Q: The target is a GTPase from Haloferacales, possibly just one domain of it: MLLTDTVGFISDLPHWLVESFQSTLDSVYHADLVLLVVDASEPIKEMREKLVTSHDTLRDRNEAPLLTVFNKTDLIDDAELDEKRAALSGIAPNPIAVSGKTGDSVDQLRERVEAELPDWETERLVVPMADETMSLVSWVHDHAYVDTESYGSEQVILEFEARPAIIEQARARAADLTPVESA

The starting binder is a nanobody, numbered sequentially along its chain: QVQLVESGGGLVQAGDSLRLSCAASGRAFRHHNYGWFRQALGKEREFVAVIGRLFGTTYYTDSVKGRFTISRDNAKNTVYLQMNSLKPEDTAVYYCARRRNLRPGVIPSPSSVNYWGQGTQVTVSS

Predicted structure:
Amino acid sequence: MLLTDTVGFISDLPHWLVESFQSTLDSVYHADLVLLVVDASEPIKEMREKLVTSHDTLRDRNEAPLLTVFNKTDLIDDAELDEKRAALSGIAPNPIAVSGKTGDSVDQLRERVEAELPDWETERLVVPMADETMSLVSWVHDHAYVDTESYGSEQVILEFEARPAIIEQARARAADLTPVESA
Amino acid sequence: QVQLVESGGGLVQAGDSLRLSCAASGRAFRHHNYGWFRQALGKEREFVAVIGRLFGTTYYTDSVKGRFTISRDNAKNTVYLQMNSLKPEDTAVYYCARRRNLRPGVIPSPSSVNYWGQGTQVTVSS
């Protein structure tokens, strides 16, 4: 089982950017941070349309934070870049500007990605002893670092560390074990 | 619970080198950001260095750039601070810290820290 932080990409994926993140890539729907890459040399109208389309694609997936990346910023000047940041701030707050022509952009992007990735957290689950409980316990072991587990006559207690998205999934699965279904 | 235990402090002379170590408990060490802060007598605790969890990206306060190097060994659950060309103004208690993510260009503050070590004294005599 692989317990790693992952990055997902949406939109205009230049080859050099994908290569920079090879070992951390995952699908956008399973990633801990999603990068939305748009071409900053395009007119604001086209950039907005791509941003809106990408957000619509993700609207039912609100678990991972989204970082907007303005690519090809070497093709515009600082005044135009500032104008585009301001005009698009409602849908793309605090974007990072990059260029495939300079290696400095990769280091800056990596720094920003490390800053934006969610922290791993410690979680404590108390779940009832039921037929499906051991399946949940097995799932938590597969997706998290389990620090302790305790088996009582009526409940199981798990303490573990995981990404926020995994913790939310564990909580949802635990909620499905509540008495409503056994009643 | 996470425990952070610093070691390697001591009394040295200006120009000397010293290496601090921070042993972290727990099985999820590689998934966290770590750093060093220091507190001189009568001053507030200040940021020294940080190392990221994903790419190992490092940041340093300006006064230590080029002299100090932060590193990590995920196999040993240990963070290091190599301090070269030490100066009397480097005299402080040095604290290992496990931190929340930081925004680029923002000076890390103590409020960004989840867990602190007990500290180790570094004294640099002139």

A: The structures and changes in binding described here all come from computation, not from measurement.

Q: What does Gly26→Ser do in the binder's CDR1?

A: Predicted affinity increases. Glycine makes no lasting contact, whereas serine hydrogen bonds to Glu161 on a target strand. A small hydroxyl suits a carboxylate partner, which probably explains the gain. This variant becomes the parent sequence.

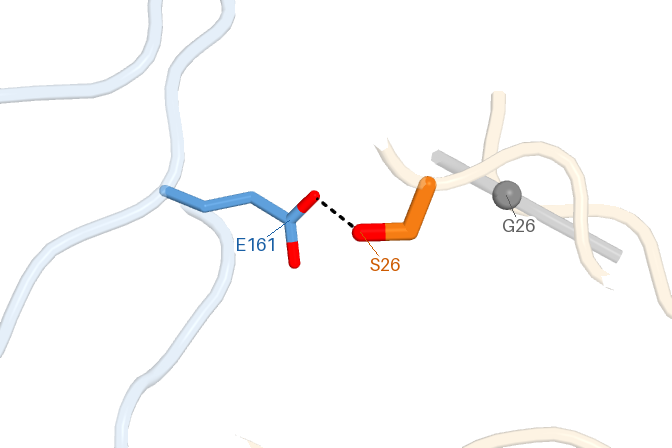
Gly26→Ser beside target Glu161, with the old side chain in gray, the new one in orange and target residues in blue. The close-ups each come from a single predicted structure, whose polar contacts are dashed; the discussion ignores those that don't recur across predictions.

Q: And Tyr115→Arg, in CDR3?

A: Predicted binding is essentially unchanged. The tyrosine hydrogen bonds to target Thr122, while arginine only grazes it, so that bond seems to contribute little. The parent sequence keeps Tyr115.

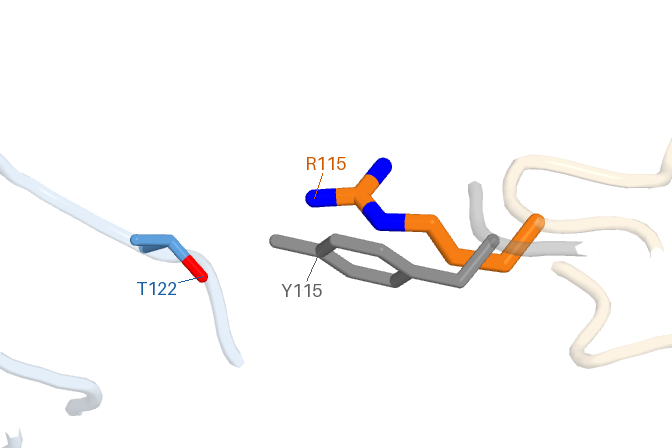
Tyr115→Arg with target Thr122.

Q: What about Phe55→Ile/Tyr115→His, in CDR2 and CDR3?

A: The variant ranks worse and is dropped. In the parent sequence, Phe55 lies against target Trp16, Leu17 and the helix residues Arg110, Val113 and Glu114, and its backbone hydrogen bonds to Glu114. The variant has no reliable pose to compare. Since position 115 tolerates arginine, losing the aromatic ring at 55 is the likelier cause, though neither substitution is isolated.

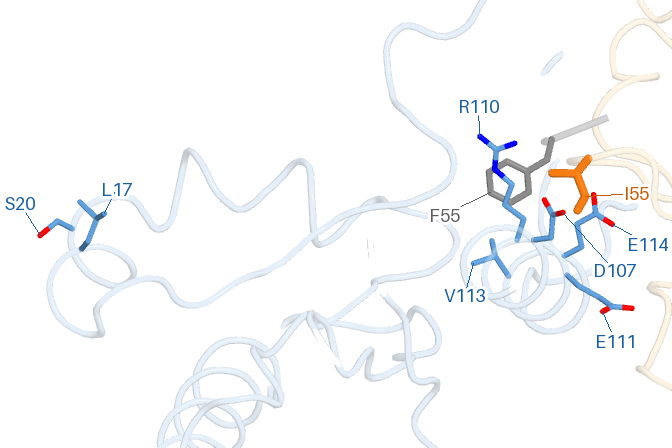
Phe55→Ile among target residues including Leu17, Arg110, Val113 and Glu114.

Q: How does His31→Gln/Phe55→Asp fare?

A: There is a large predicted loss, and the pair is discarded. His31, in CDR1, normally rests against target Trp120 and Tyr145 and hydrogen bonds to the tyrosine. The variant cannot be placed with confidence, but glutamine removes a ring from that aromatic patch, and aspartate would put a negative charge near target Val113 and Glu114. Either could be costly.

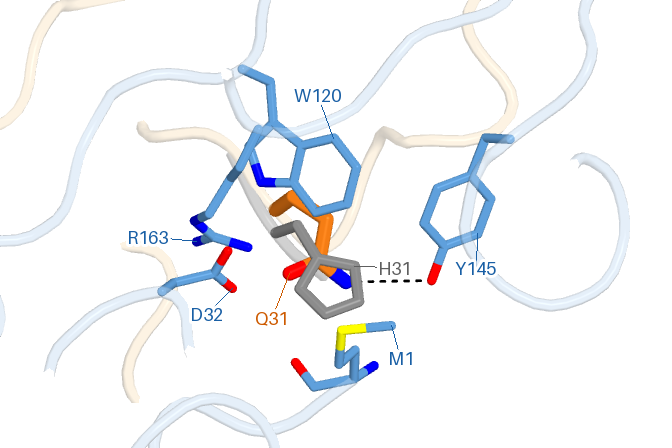
His31→Gln with nearby target residues, including Trp120 and Tyr145.

Q: What happens with Arg30→Tyr/Thr57→Ser, in CDR1 and CDR2?

A: Predicted binding is improved, and both substitutions enter the parent sequence. Neither residue at 30 holds a steady contact. Thr57 only brushes target Glu114, but serine hydrogen bonds to it through both side chain and backbone and sits against target Glu111. Elsewhere, binder His31 gains contacts with the target loop of Leu3, Thr4 and Asp5, while binder Leu54 stops packing against target Leu117. Serine offers the more visible explanation, but the credit belongs to the pair.

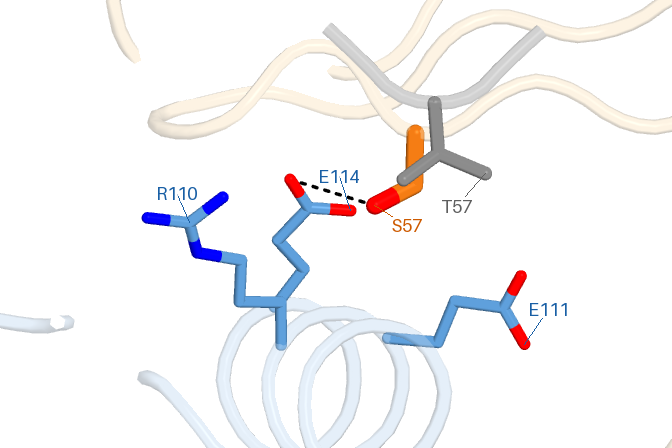
Thr57→Ser beside target Arg110, Glu111 and Glu114.

Q: What is the effect of Arg53→Tyr in CDR2?

A: Predicted affinity decreases sharply, so Arg53 stays. The arginine hydrogen bonds to the target backbone at Glu114, Leu117 and Pro118, lies along Leu117 and forms a salt bridge with Asp119. With tyrosine, no dependable pose emerges. A rigid, neutral ring is probably a poor replacement for a flexible, positive side chain among these carbonyls and acids.

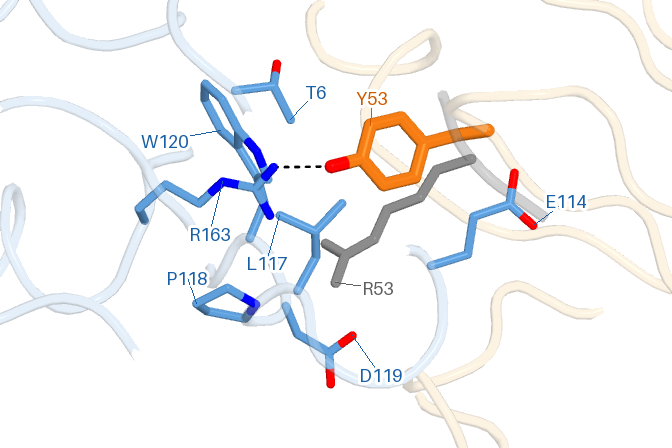
Arg53→Tyr with target residues including Glu114, Leu117, Pro118 and Asp119.

Q: And Arg27→Phe, in CDR1?

A: It ranks worse and is not kept. Both side chains lie against target Tyr145, but phenylalanine cannot make arginine's hydrogen bond to the backbone of target Val146. The salt bridge from binder Arg53 to target Asp119 also disappears. Packing alone seems insufficient beside this strand.

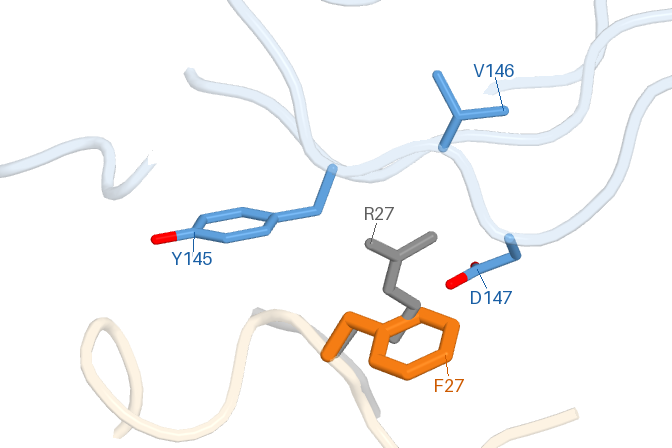
Arg27→Phe alongside target Tyr145, Val146 and Asp147.

Q: What does Ser57→Gly do?

A: Predicted binding is reduced, and serine remains. Glycine gives up the hydrogen bonds to target Glu114 and the packing against Glu111, leaving only a faint contact with Glu114. This suggests that the serine's hydroxyl is useful against the acidic face of the helix.

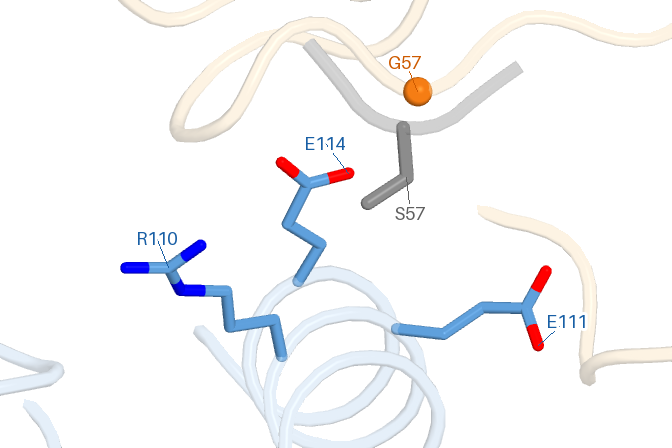
Ser57→Gly near target Arg110, Glu111 and Glu114.

Q: How about Pro104→Phe in CDR3?

A: The variant ranks about the same, so the parent sequence keeps proline. Proline rests on target Arg112 and Ala115, whereas phenylalanine rests on Glu111. The larger ring apparently trades one patch of the helix for another with no net benefit.

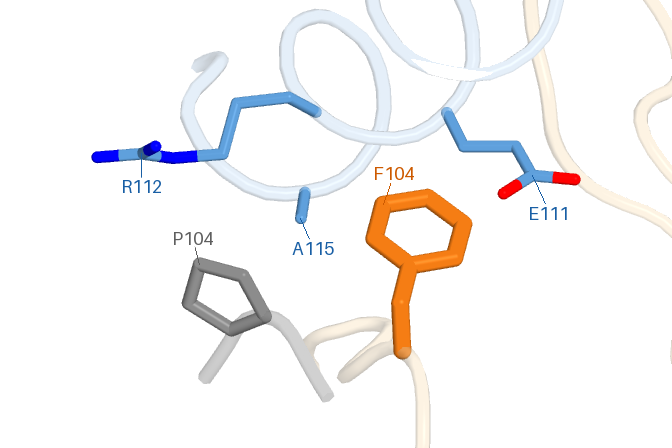
Pro104→Phe with target Glu111, Arg112 and Ala115, the old binder laid over the new pose.

Q: What comes of Phe55→Val/Ser57→Pro?

A: It ranks far worse and is set aside. Phe55 in this parent sequence covers target Phe21, Arg110, Val113 and Glu114, and Ser57 bonds to Glu114. The variant's pose is too uncertain to read. Valine offers much less packing surface, and proline has neither a hydroxyl nor a backbone NH to donate, so both could weaken the modelled hold on the helix.

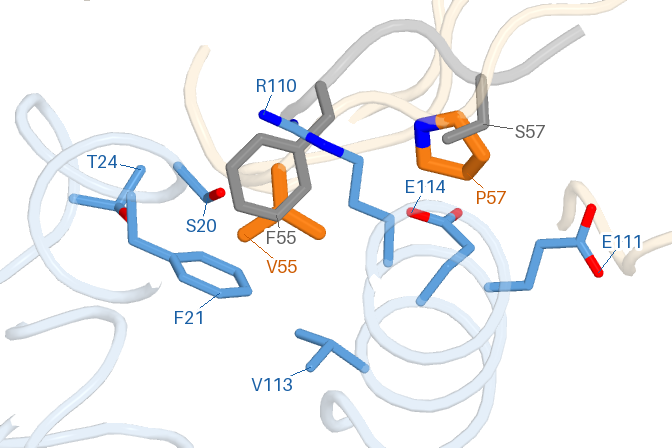
Phe55→Val/Ser57→Pro with target residues including Phe21, Arg110, Val113 and Glu114.

Q: And Ser26→His/Tyr30→Val, both in CDR1?

A: The result is a predicted loss, and neither is carried forward. Histidine preserves the hydrogen bond to target Glu161, and valine, like tyrosine, has no stable partner. Binder Arg53 loses its salt bridge to target Asp119, but the contacts at the substituted positions do not explain the outcome.

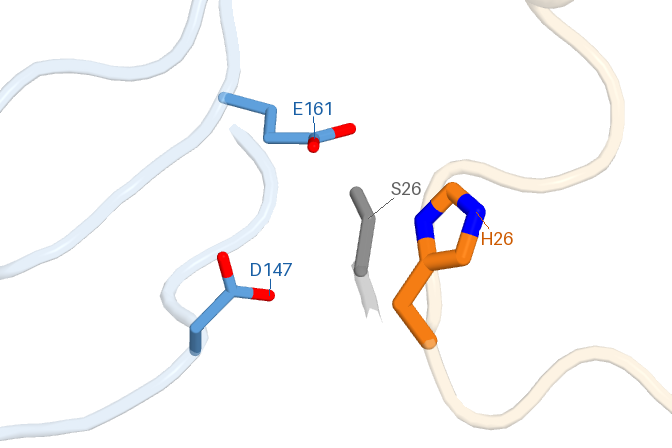
Ser26→His near target Asp147 and Glu161.

Q: What about Phe55→Thr/Gly56→Leu in CDR2?

A: Predicted binding is greatly reduced, leaving the parent sequence as it is. The backbones of Phe55 and Gly56 both hydrogen bond to target Glu114, and the variant yields no trustworthy pose. Threonine removes the aromatic packing, while leucine may disfavor a loop shape that glycine allows. Their effects cannot be separated.

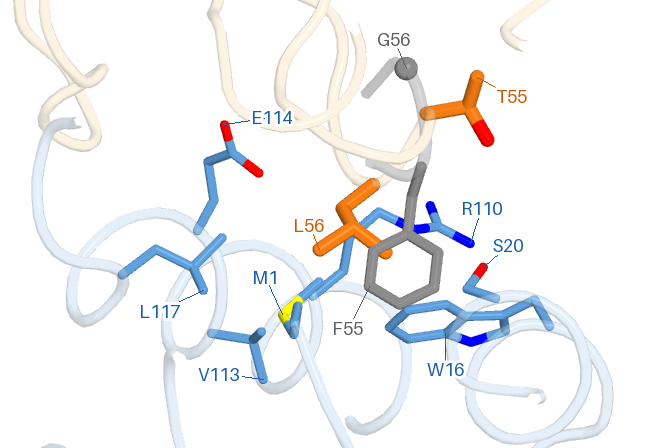
Phe55→Thr/Gly56→Leu with target residues including Arg110, Val113, Glu114 and Leu117.

Q: How does Gly52→Tyr, also in CDR2, compare?

A: Predicted affinity decreases, and the substitution is dropped. Glycine hardly reaches target Glu114, while tyrosine packs against it. Binder Tyr59 gains a hydrogen bond to target Glu111, but binder Arg53 loses its salt bridge to target Asp119. The bulky ring may disturb the loop enough to outweigh the added contact.

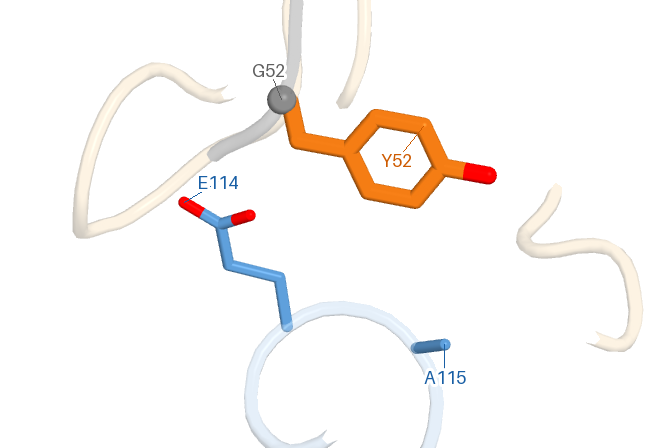
Gly52→Tyr next to target Glu114 and Ala115.

Q: What happens with Gly52→Asn/Leu54→Ala?

A: This variant ranks better and becomes the parent sequence. Asparagine both packs against target Glu114 and hydrogen bonds to it. Leu54 has only marginal contacts, including target Thr24, Val113 and Leu117, so alanine gives up little. Binder Phe55 now also reaches target Thr24, and binder Tyr59 settles against target Glu111. A compact donor plausibly suits Glu114 better than tyrosine does, although the trimming at 54 may contribute too.

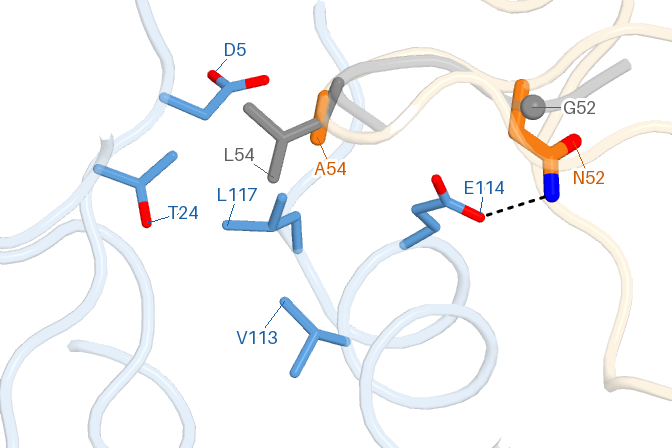
Gly52→Asn/Leu54→Ala with target Asp5, Thr24, Val113, Glu114 and Leu117.

Q: And Arg53→Lys?

A: There is a predicted gain, and lysine joins the parent sequence. Arginine hydrogen bonds to the target backbone at Glu114, Leu117 and Pro118 and packs against Leu117. Lysine keeps only the bond to Pro118, and binder Pro104 loses its packing on target Ala115. These losses do not account for the gain; perhaps the slimmer side chain fits more easily while preserving the positive charge.

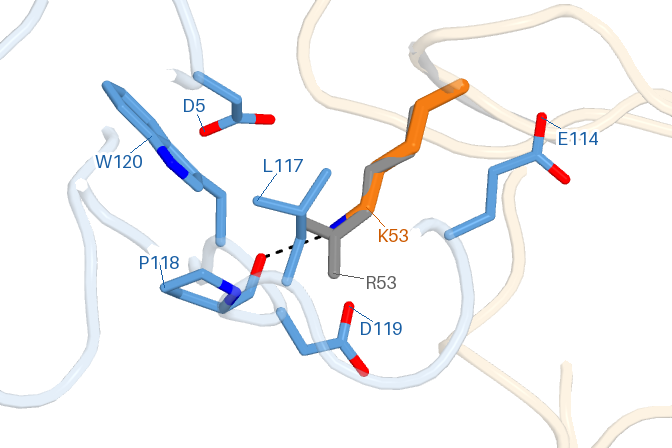
Arg53→Lys with target residues including Glu114, Leu117, Pro118 and Asp119.

Q: What does Tyr30→Ser/Asn101→Val do, across CDR1 and CDR3?

A: Predicted binding is reduced, so both are left behind. Tyr30 now packs against target Thr4, which serine only skims. Valine keeps Asn101's packing on target Ala115 and Asp119 and its backbone bond to Asp119, but cannot donate the side-chain bond to the backbone of Leu117. Binder Lys53 picks up contacts with target Leu117, and binder Pro104 shifts from target Glu111 to Ala115, apparently without compensating. Either substitution could be responsible.

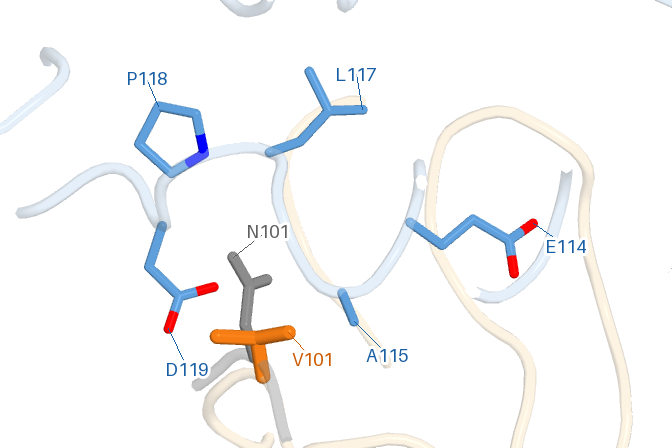
Asn101→Val with target Glu114, Ala115, Leu117, Pro118 and Asp119.

Q: How about Arg103→Ala/Tyr115→Phe in CDR3?

A: Predicted affinity holds about level, and the parent sequence stays. Before and after, binder position 103 only grazes target Ala115, and binder position 115 only grazes target Thr122. Both appear peripheral to the interface.

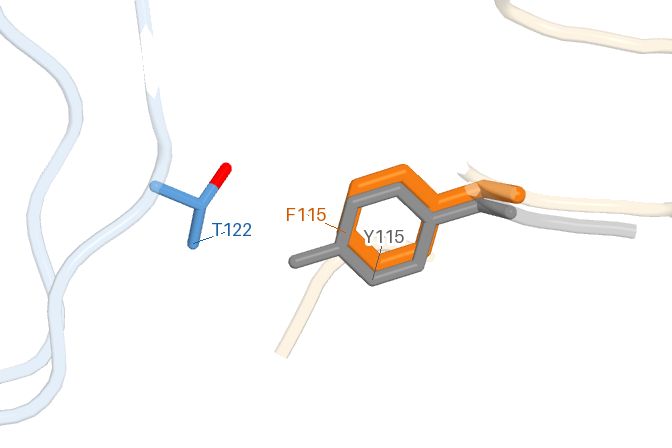
Tyr115→Phe near target Thr122.

Q: And Lys53→Arg/Ala54→Gly?

A: It ranks worse and is not adopted. Arginine keeps the bond to the backbone of target Pro118, and adds packing on target Leu117 and a salt bridge with target Asp32. Glycine, like alanine, makes only light contact. Binder Asn101 and Pro104 rearrange their contacts, while binder Arg27 loses its packing on target Tyr145 and binder His31 its bond to target Leu3. The outcome agrees with the earlier preference for lysine, though glycine may also loosen the loop.

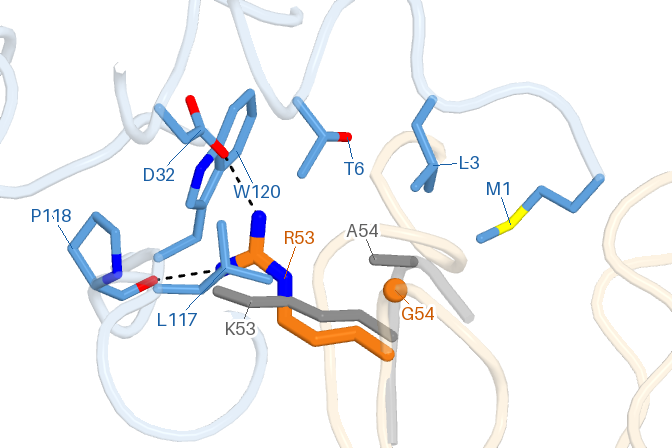
Lys53→Arg/Ala54→Gly with target residues including Asp32, Leu117 and Pro118.

Q: Which design ranks best overall?

A: The one carrying Gly26→Ser/Arg30→Tyr/Gly52→Asn/Arg53→Lys/Leu54→Ala/Thr57→Ser. It ranks far better than the starting nanobody, and its interface is predicted with moderate confidence.

Its sequence is: QVQLVESGGGLVQAGDSLRLSCAASSRAFYHHNYGWFRQALGKEREFVAVINKAFGSTYYTDSVKGRFTISRDNAKNTVYLQMNSLKPEDTAVYYCARRRNLRPGVIPSPSSVNYWGQGTQVTVSS

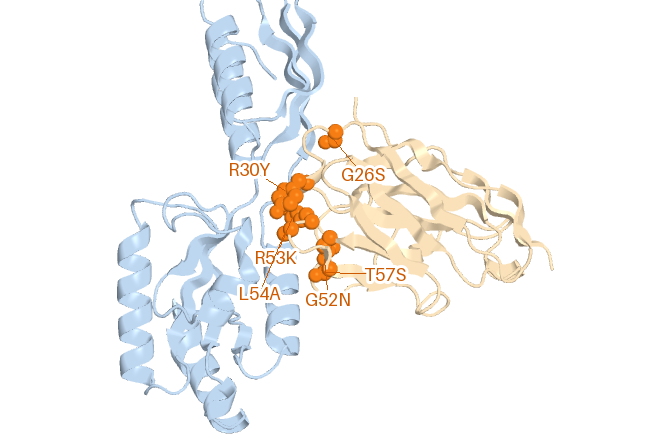
The whole final complex, with the target in pale blue, the binder in pale orange and side chains that differ from the start as orange spheres.

Q: What does this target want from a binder?

A: The predictions favor a CDR2 that surrounds target Glu114 with hydrogen bonds, from compact polar side chains at Asn52 and Ser57 and from the backbone of binder residues 55 to 57. They also favor aromatic Phe55 against target Phe21, Thr24 and Val113. Every variant replacing it ranks worse, although each carries a second substitution. Binder position 53 does best with a flexible positive side chain, lysine ahead of arginine, facing the target backbone at Pro118. Alanine suffices at 54.

In CDR1, the predictions favor a small donor at 26 for target Glu161, which binder His32 and CDR3's Arg98 also engage, and arginine at 27 to reach the backbone of target Val146. The best design also keeps Ala28 and His31 against target Trp120 and Tyr145, Tyr30 against target Thr4, and Asn101 bonded to the target loop at Leu117 and Asp119, though their individual contributions are not isolated.

The predictions argue against tyrosine at binder positions 52 or 53, phenylalanine at 27 and glycine at 57, while the substitutions at 103, 104 and 115 make little difference. Here, well-placed hydrogen bond donors around an aromatic anchor appear to matter more than added bulk.